# Side-chain substitutions in a minibinder against a DUF1963 protein

The target was a DUF1963 domain-containing protein from the Terrabacteria group.

Target sequence: MGNINEKMEKFRRAAFEPVTEDRDGGLTASKFSGKPWLGEGENWPVCGICGKEMQLFVQLNLDQLPQELNNQFGSGLLQMFYCTNGEQECEVEAEAFYPFAKSTLLRVVNPAAGKAAANIKIPSPAVIPDYFPAKVITGWLQKEDYPNPEETQSLGLELAEDEWNELADSDFPLGGDKLAGWPSWVQGIEYPDCPVCKESMRLVFQVDSEDNLPYTFGDSGCGHITQCKNHPEVVAFGWACY

Starting sequence of the 72-residue minibinder: MSELRLEYLKEQLEIVEFYLEKRIKELEEEIKDYEENGGDKKEFRDFLYMTKKRIEKFASMREKYLKQIEKN

Here is the predicted structure of the unmutated complex.
């Protein structure tokens, strides 16, 4: 961030890289894959296309996020379930690259409001033959992040040609799996609108292809979990590829 | 890692290496064309940005696939 550091300072955001261990954590831990927290009597979430159990991709314990985020995402467990059934091509049929697809479930659950289901078990290989190895998130590494040139201009900063080129050649926005910061957009700016209040939803978590999850979104794509500022229970996931 | 997962990774590696070669060639050809024949400045700038980002991403994915394959 060379000659434009002063101009970009107002756009600086903290972003957090997950620190992981190759194991499942507790039911309320932040994690990739593994066992989700499920409420008493709740069945494992199923795909709206094929009816089979979906993989837990991400669970974030919103009560345990870095203090620098000032609890902006609220409380509870944010969960992302995603259907990986290749035989039915549910991802394509549901258009799971768009938010609110029937082959996904994005939600916030509150473990303090009830008891966990007894004996939560990962679906058998007969149902999900390639259930991903679990990684528990044990901490967060803070990084500084900045938006790409297109988003910077959409936010009202006029860029001279050399300033545009300097941002375009930078490592920002940060790639890989990350909490907060600025989205690394693949096909341009794609914030969903909240279906309740119609306000643009904000980035919570970036899920990149083949980072902590052994999953590729299309042709090396990148996905984004977003949340409504006014309705913290309204969360979405979408992705784009090259 | 399962045998199916390993085969998938090898197939993805081949696909990514193909797209890398294709995008690098496309970048070189379009730069040469712009230098020789000119064109719309903004359109060329946007092309450079998007194509370089694609190359960077495919290169990163190539390394990820290779690393996963080497673990087995």

All structures and changes in binding described here were computed, and none was measured.

1. With L9V in place, predicted binding was stronger than for the starting design. Position 9, in the binder's first helix, made no lasting contact with the target as either leucine or valine. Binder Tyr49 gained a hydrogen bond to target Asn148 and packing against Trp164, so any benefit was probably indirect. The variant became the baseline.

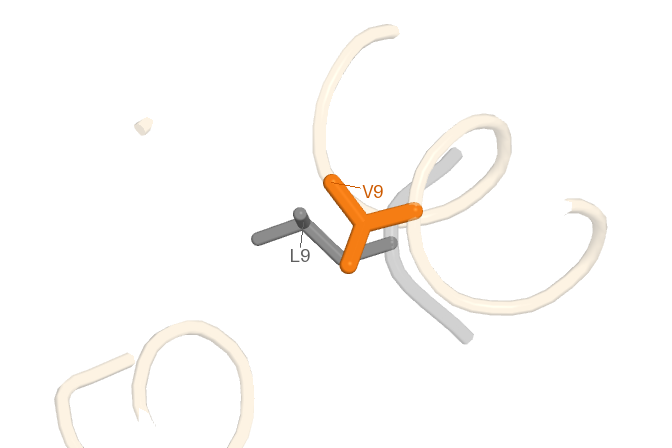
L9V, with no target residue near enough to draw; in the close-ups the old side chain is gray, the new one orange and target residues blue. In every panel, a dashed line is a polar contact in that particular model; a bond that most other predictions lack is treated as absent in the text.

2. The effect of Y8E on predicted binding was negative. Tyr8, also in the binder's first helix, had only grazed target Thr216, while glutamate made no steady contact and the binder adopted a different pose. The ring may have helped to position the binder, although so light a contact explains little. Tyrosine was retained.

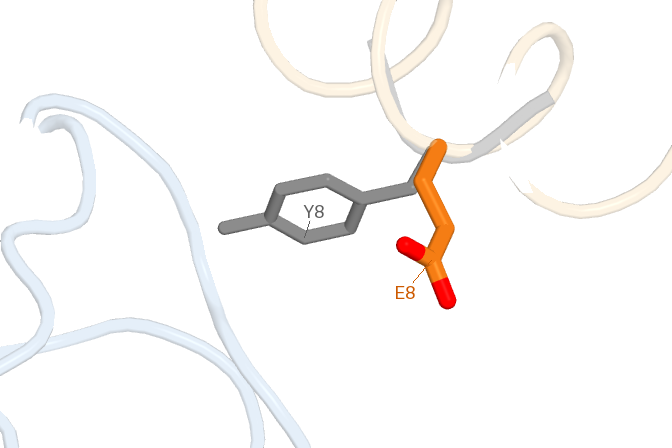
Y8E, with the old binder laid onto the new pose and no target residue near enough to draw.

3. K57L amounted to a large downgrade in predicted binding. Lys57, in the binder's second helix, had formed a salt bridge with target Asp208 and packed against Ser220 and Tyr242. Leucine offers a hydrocarbon surface but cannot pair with a carboxylate, which may be why the variant could not be placed reliably on the target. The baseline was unchanged.

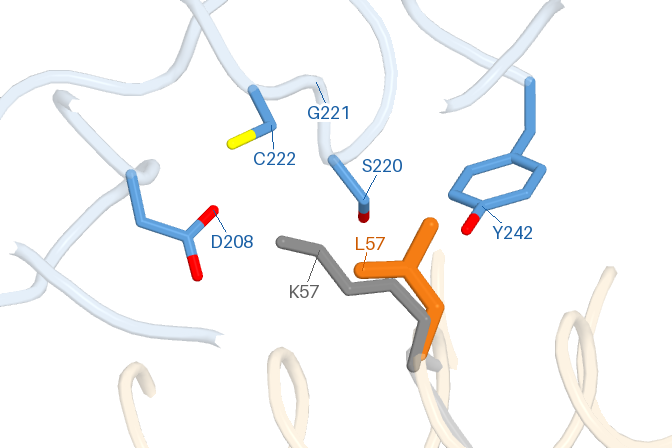
K57L laid onto the earlier pose, with target Asp208, Ser220, Gly221, Cys222 and Tyr242.

4. The binder was next modified through M50D, and its predicted affinity fell sharply. Met50 of the second helix had merely brushed target Val186, yet no dependable pose emerged with aspartate. The contacts do not account for so large a loss, though a short, charged side chain may be poorly suited both to a nonpolar neighbour and to a helix. Methionine stayed.

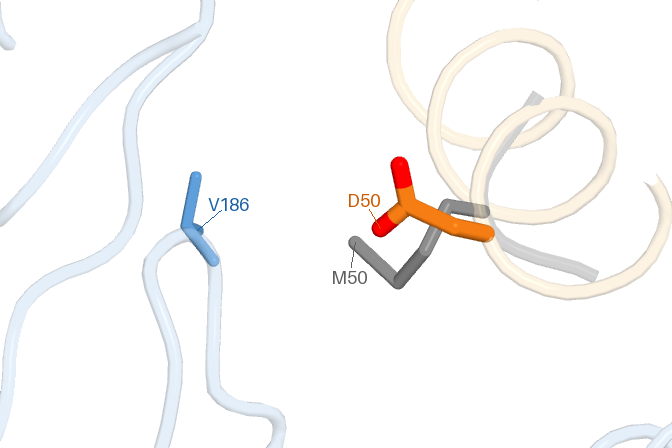
M50D laid onto the earlier pose, with target Val186.

5. In the case of R54A, predicted binding suffered greatly. Arg54, in the binder's second helix, had lain against target Tyr242, and the alanine variant had no well-defined binding mode. A methyl group presumably could not cover the aromatic ring as the long arginine side chain had. The substitution was discarded.

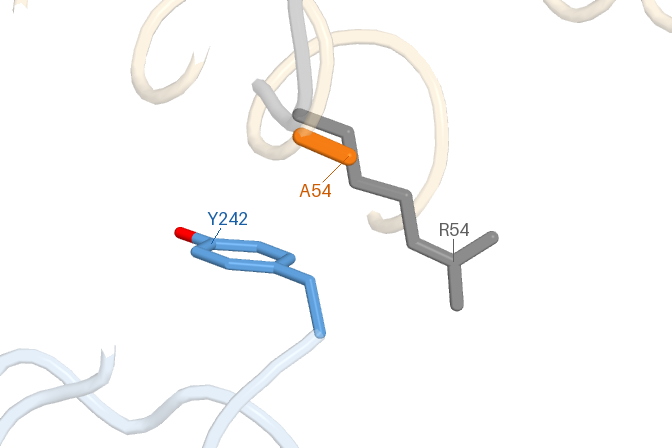
R54A, with target Tyr242.

6. With K64L, binding was predicted to be far weaker than for the baseline. Lys64, further along the binder's second helix, had paired with target Asp208, hydrogen-bonded to the Ser209 backbone and packed against Glu210. Leucine can supply neither the charge nor the hydrogen bond, a likely reason why its placement on this acidic patch was uncertain. Lysine was kept.

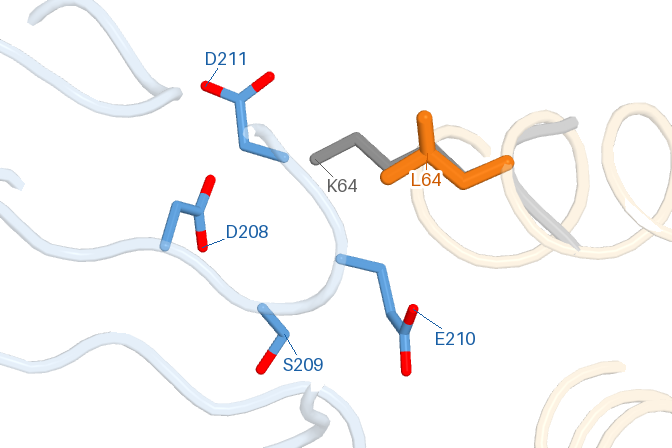
K64L laid onto the earlier pose, with target Asp208, Ser209, Glu210 and Asp211.

7. Y65F had a strongly negative effect on computed binding. Binder Tyr65, in the second helix, had rested against target Glu210 and hydrogen-bonded to Thr216. Phenylalanine lacks only the hydroxyl, yet no trustworthy pose was obtained, suggesting that the ring needed a polar tip in these surroundings. The baseline stood.

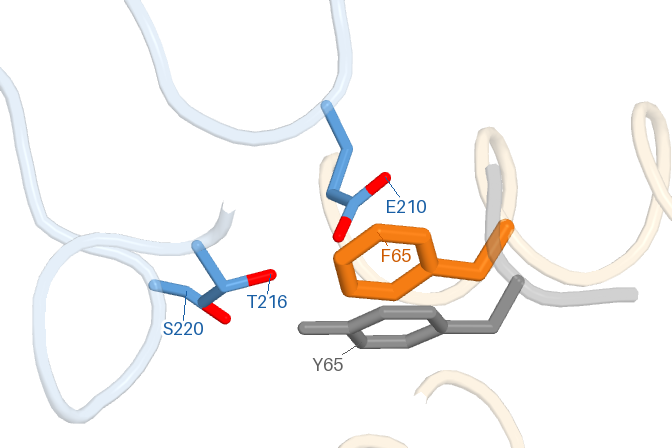
Y65F, with target Glu210, Thr216 and Ser220.

8. E56K represented a large upgrade in predicted binding. Glu56 of the binder's second helix had made no persistent contact, whereas lysine formed a salt bridge with target Asp171 and a hydrogen bond to the Ser170 backbone. Binder Lys52 also paired with target Asp169, and binder Lys53 bonded to the backbone of target Trp185 and Val186, although binder Tyr49 lost its packing on target Trp164. Reversing the charge beside an acidic loop plausibly turned repulsion into attraction. This variant became the baseline.

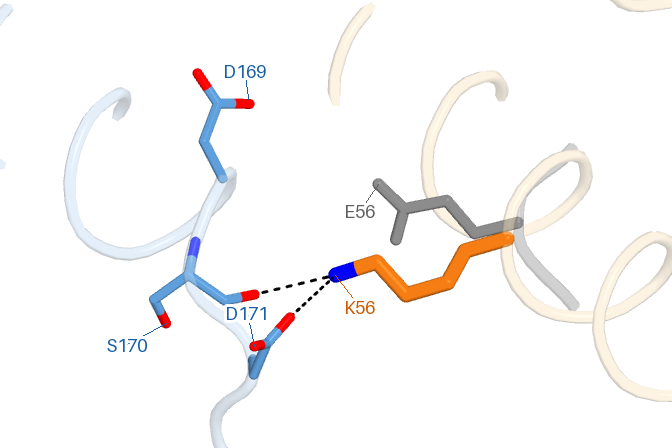
E56K, with target Asp169, Ser170 and Asp171.

9. The second helix was then altered through F58A and K64R together, and predicted affinity rose. Alanine gave up the packing of Phe58 against target Ser220. Arg64 preserved the lysine's contacts with target Asp208, Ser209, Glu210 and Asp211, and added packing against Asp208. New hydrogen bonds joined binder Tyr49 to target Glu150 and binder Lys56 to the target's Ala168 backbone, and binder Lys71 paired with target Asp22. Binder Tyr65 lost its bond to target Thr216. This step alone could not apportion the gain, and both substitutions were carried forward.

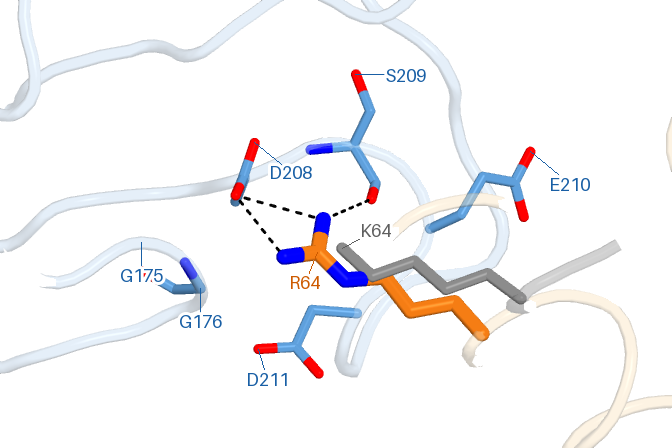
K64R, with target Gly175, Gly176, Asp208, Ser209, Glu210 and Asp211.

10. On the reversion R64K, predicted binding suffered. Lysine still formed the salt bridge with target Asp208 but no longer packed against it. Binder Tyr49 lost contact with target Glu150 and binder Lys56 lost its bond to target Ala168, while binder Tyr65 again bonded to target Thr216. Because Ala58 remained, the comparison isolated a contribution from arginine, whose broad guanidinium group may fit the acidic patch better. Arg64 was retained.

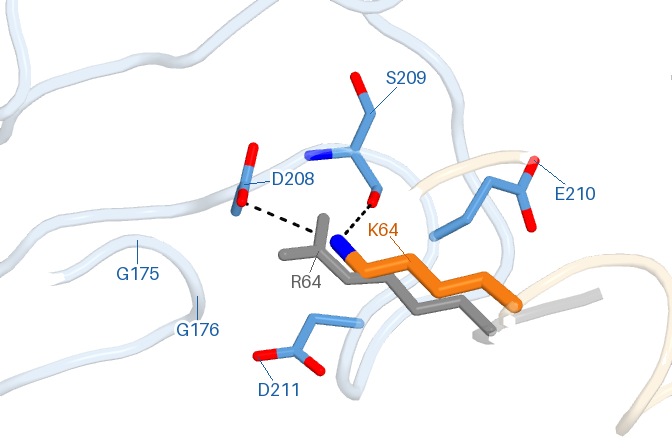
R64K, with target Gly175, Gly176, Asp208, Ser209, Glu210 and Asp211.

11. With R54E in place, modelled binding was weaker than for the baseline. Glutamate still lay against target Tyr242, now joined by binder Met50, but binder Tyr49 lost its contacts with target Glu150. Reaching the ring was apparently not sufficient, and a smaller, negative side chain may have been a poor match for this acidic face. Arginine stayed.

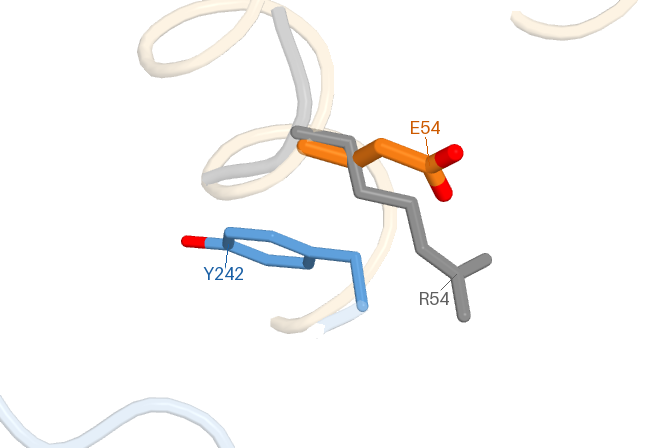
R54E, with target Tyr242.

12. The effect of K41R on predicted binding was roughly neutral. At this position, early in the binder's second helix, arginine maintained the salt bridge with target Glu161 without the lysine's packing, and binder Tyr49 lost its hydrogen bond to target Glu150. Either positive side chain seemed adequate, and the baseline kept lysine.

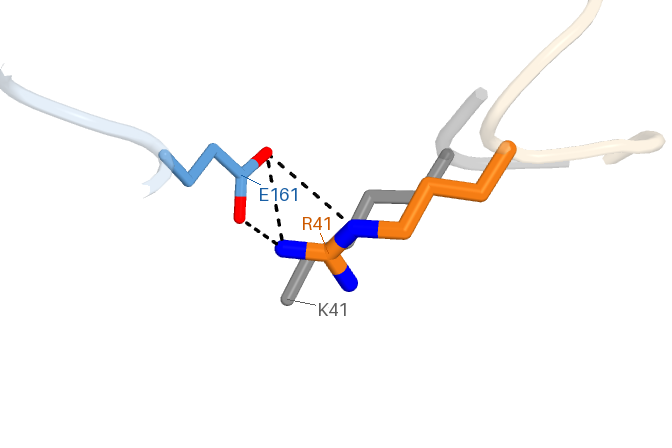
K41R, with target Glu161.

13. A58F and Y65F together were a large downgrade in predicted binding. Phe58 packed against target Ser220, and Phe65 rested on target Glu210 as tyrosine had. Binder Arg54 and Arg64 gained salt bridges to target Asp219 and Asp211, respectively, but binder Arg5 lost its hold on target Glu210 and Pro214, and binder Lys56 its bond to the target's Asp169 backbone. Step 7 made Y65F the likelier cause. The baseline already lacked the bond to target Thr216, however, so that bond alone could not explain the preference for tyrosine. Neither substitution was kept.

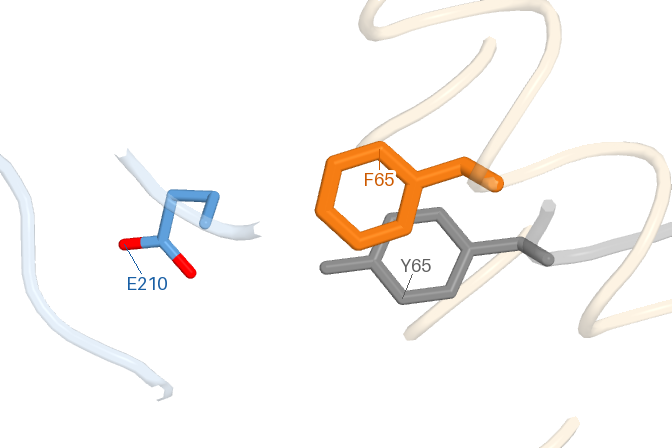
Y65F, with the old binder laid onto the new pose and target Glu210 drawn.

14. When the binder was modified through K57E, its predicted affinity fell. Glutamate preserved the packing against target Ser220 and Tyr242, but lost the lysine's hydrogen bonds to the Ser220 and Gly221 backbone and put a like charge beside Asp208 in place of a salt bridge. New packing of binder Lys53 on target Tyr242 evidently did not compensate. Together with step 3, this suggested a need for a positive hydrogen-bond donor, and Lys57 remained.

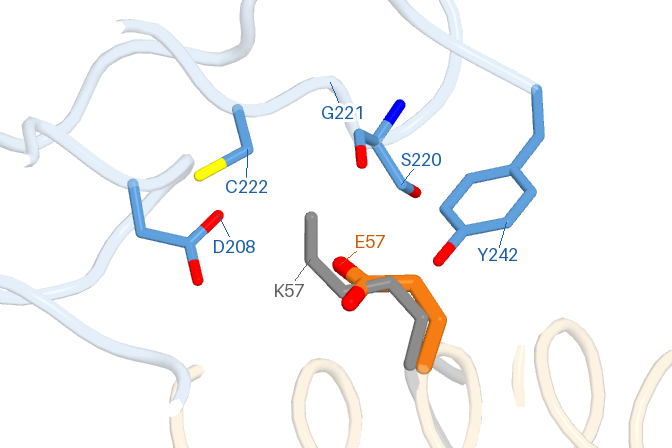
K57E, with target Asp208, Ser220, Gly221, Cys222 and Tyr242.

15. As for Y49E combined with K56L, predicted binding suffered severely, and the variant had no reliable pose. Binder Tyr49 had packed against target Pro149, Glu150 and Ala168 and hydrogen-bonded to Glu150. Binder Lys56 had bonded to the target backbone from Ala168 to Ser170. Glutamate removed the ring and brought negative charge to an acidic neighbour, while leucine removed the donor. Either could have been responsible, and both were discarded.

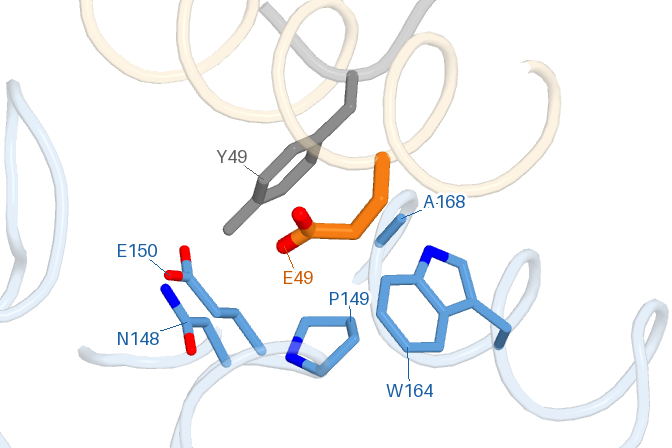
Y49E, with target Asn148, Pro149, Glu150, Trp164 and Ala168.

16. With K22Y and A58F in place, predicted binding was about the same as for the baseline. Position 22, in the binder's first helix, made no sustained target contact before or after. Phe58 packed against target Ser220 and Tyr242, and binder Tyr65 recovered its bond to target Thr216. Unless the substitutions offset each other, phenylalanine was tolerated at 58, which further implicated Y65F in step 13. The baseline was not replaced.

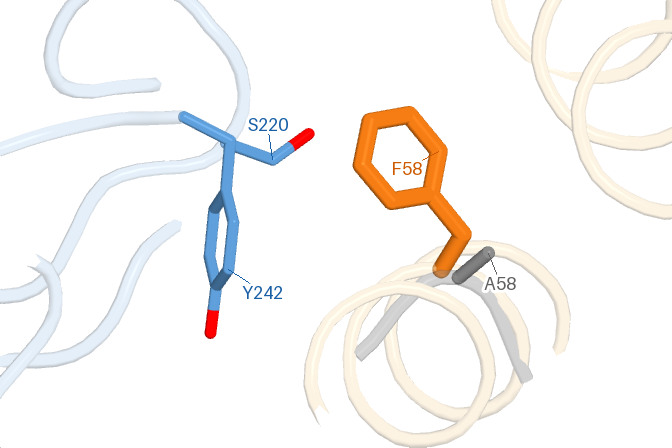
A58F, with target Ser220 and Tyr242.

17. R54Y had an essentially neutral effect on computed binding. Tyrosine packed against target Tyr242 as arginine had. Binder Lys53 also reached that ring and binder Tyr65 bonded to target Thr216, while the hydrogen bond from binder Tyr49 to target Glu150 and the packing of binder Arg64 on target Asp208 disappeared. Set beside alanine and glutamate, this implied that position 54 needed a large, flat group more than a positive charge. Arg54 was retained.

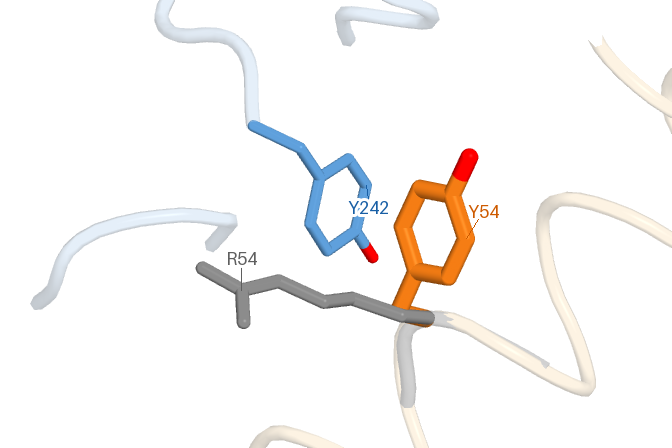
R54Y, with target Tyr242.

The best design overall was that of step 9, carrying L9V, E56K, F58A and K64R. Its interface was modelled with confidence, and it was predicted to bind far better than the starting design.

Final sequence: MSELRLEYVKEQLEIVEFYLEKRIKELEEEIKDYEENGGDKKEFRDFLYMTKKRIKKAASMRERYLKQIEKN

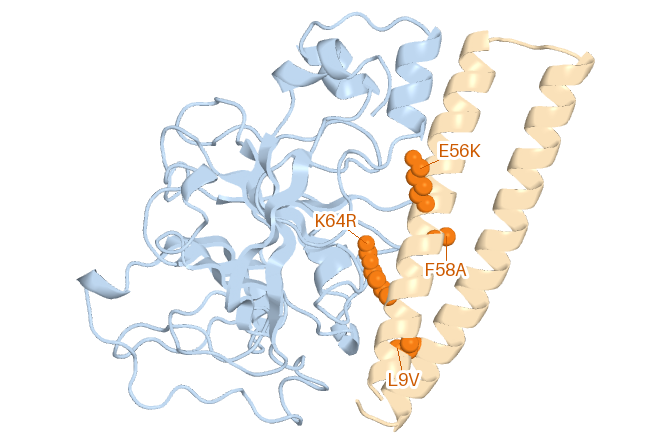
The whole final complex, with the target pale blue, the binder pale orange and side chains that differ from the start shown as orange spheres.

The predictions favored a binder whose second helix presented long, positive side chains to the target's carboxylates and backbone. These were lysine at 56 for target Ala168 to Ser170, lysine at 57 for Asp208, Ser220 and Gly221, and arginine in preference to lysine at 64 for Asp208 to Asp211. Either basic residue served at 41, opposite target Glu161. Binder Arg5, Arg45, Lys52, Lys53, Met61, Gln68 and Lys71 also contacted the target but were never varied.

The predictions also favored arginine or tyrosine at 54 against target Tyr242, tyrosine at 65 beside target Glu210, and valine over leucine at 9, away from the interface. Tyrosine at 49 appeared well suited to target Pro149, though it was never changed alone, and position 58 seemed permissive. They disfavored acidic residues at 8, 50, 54, 56 and 57, leucine at 57 or 64, alanine at 54 and phenylalanine at 65.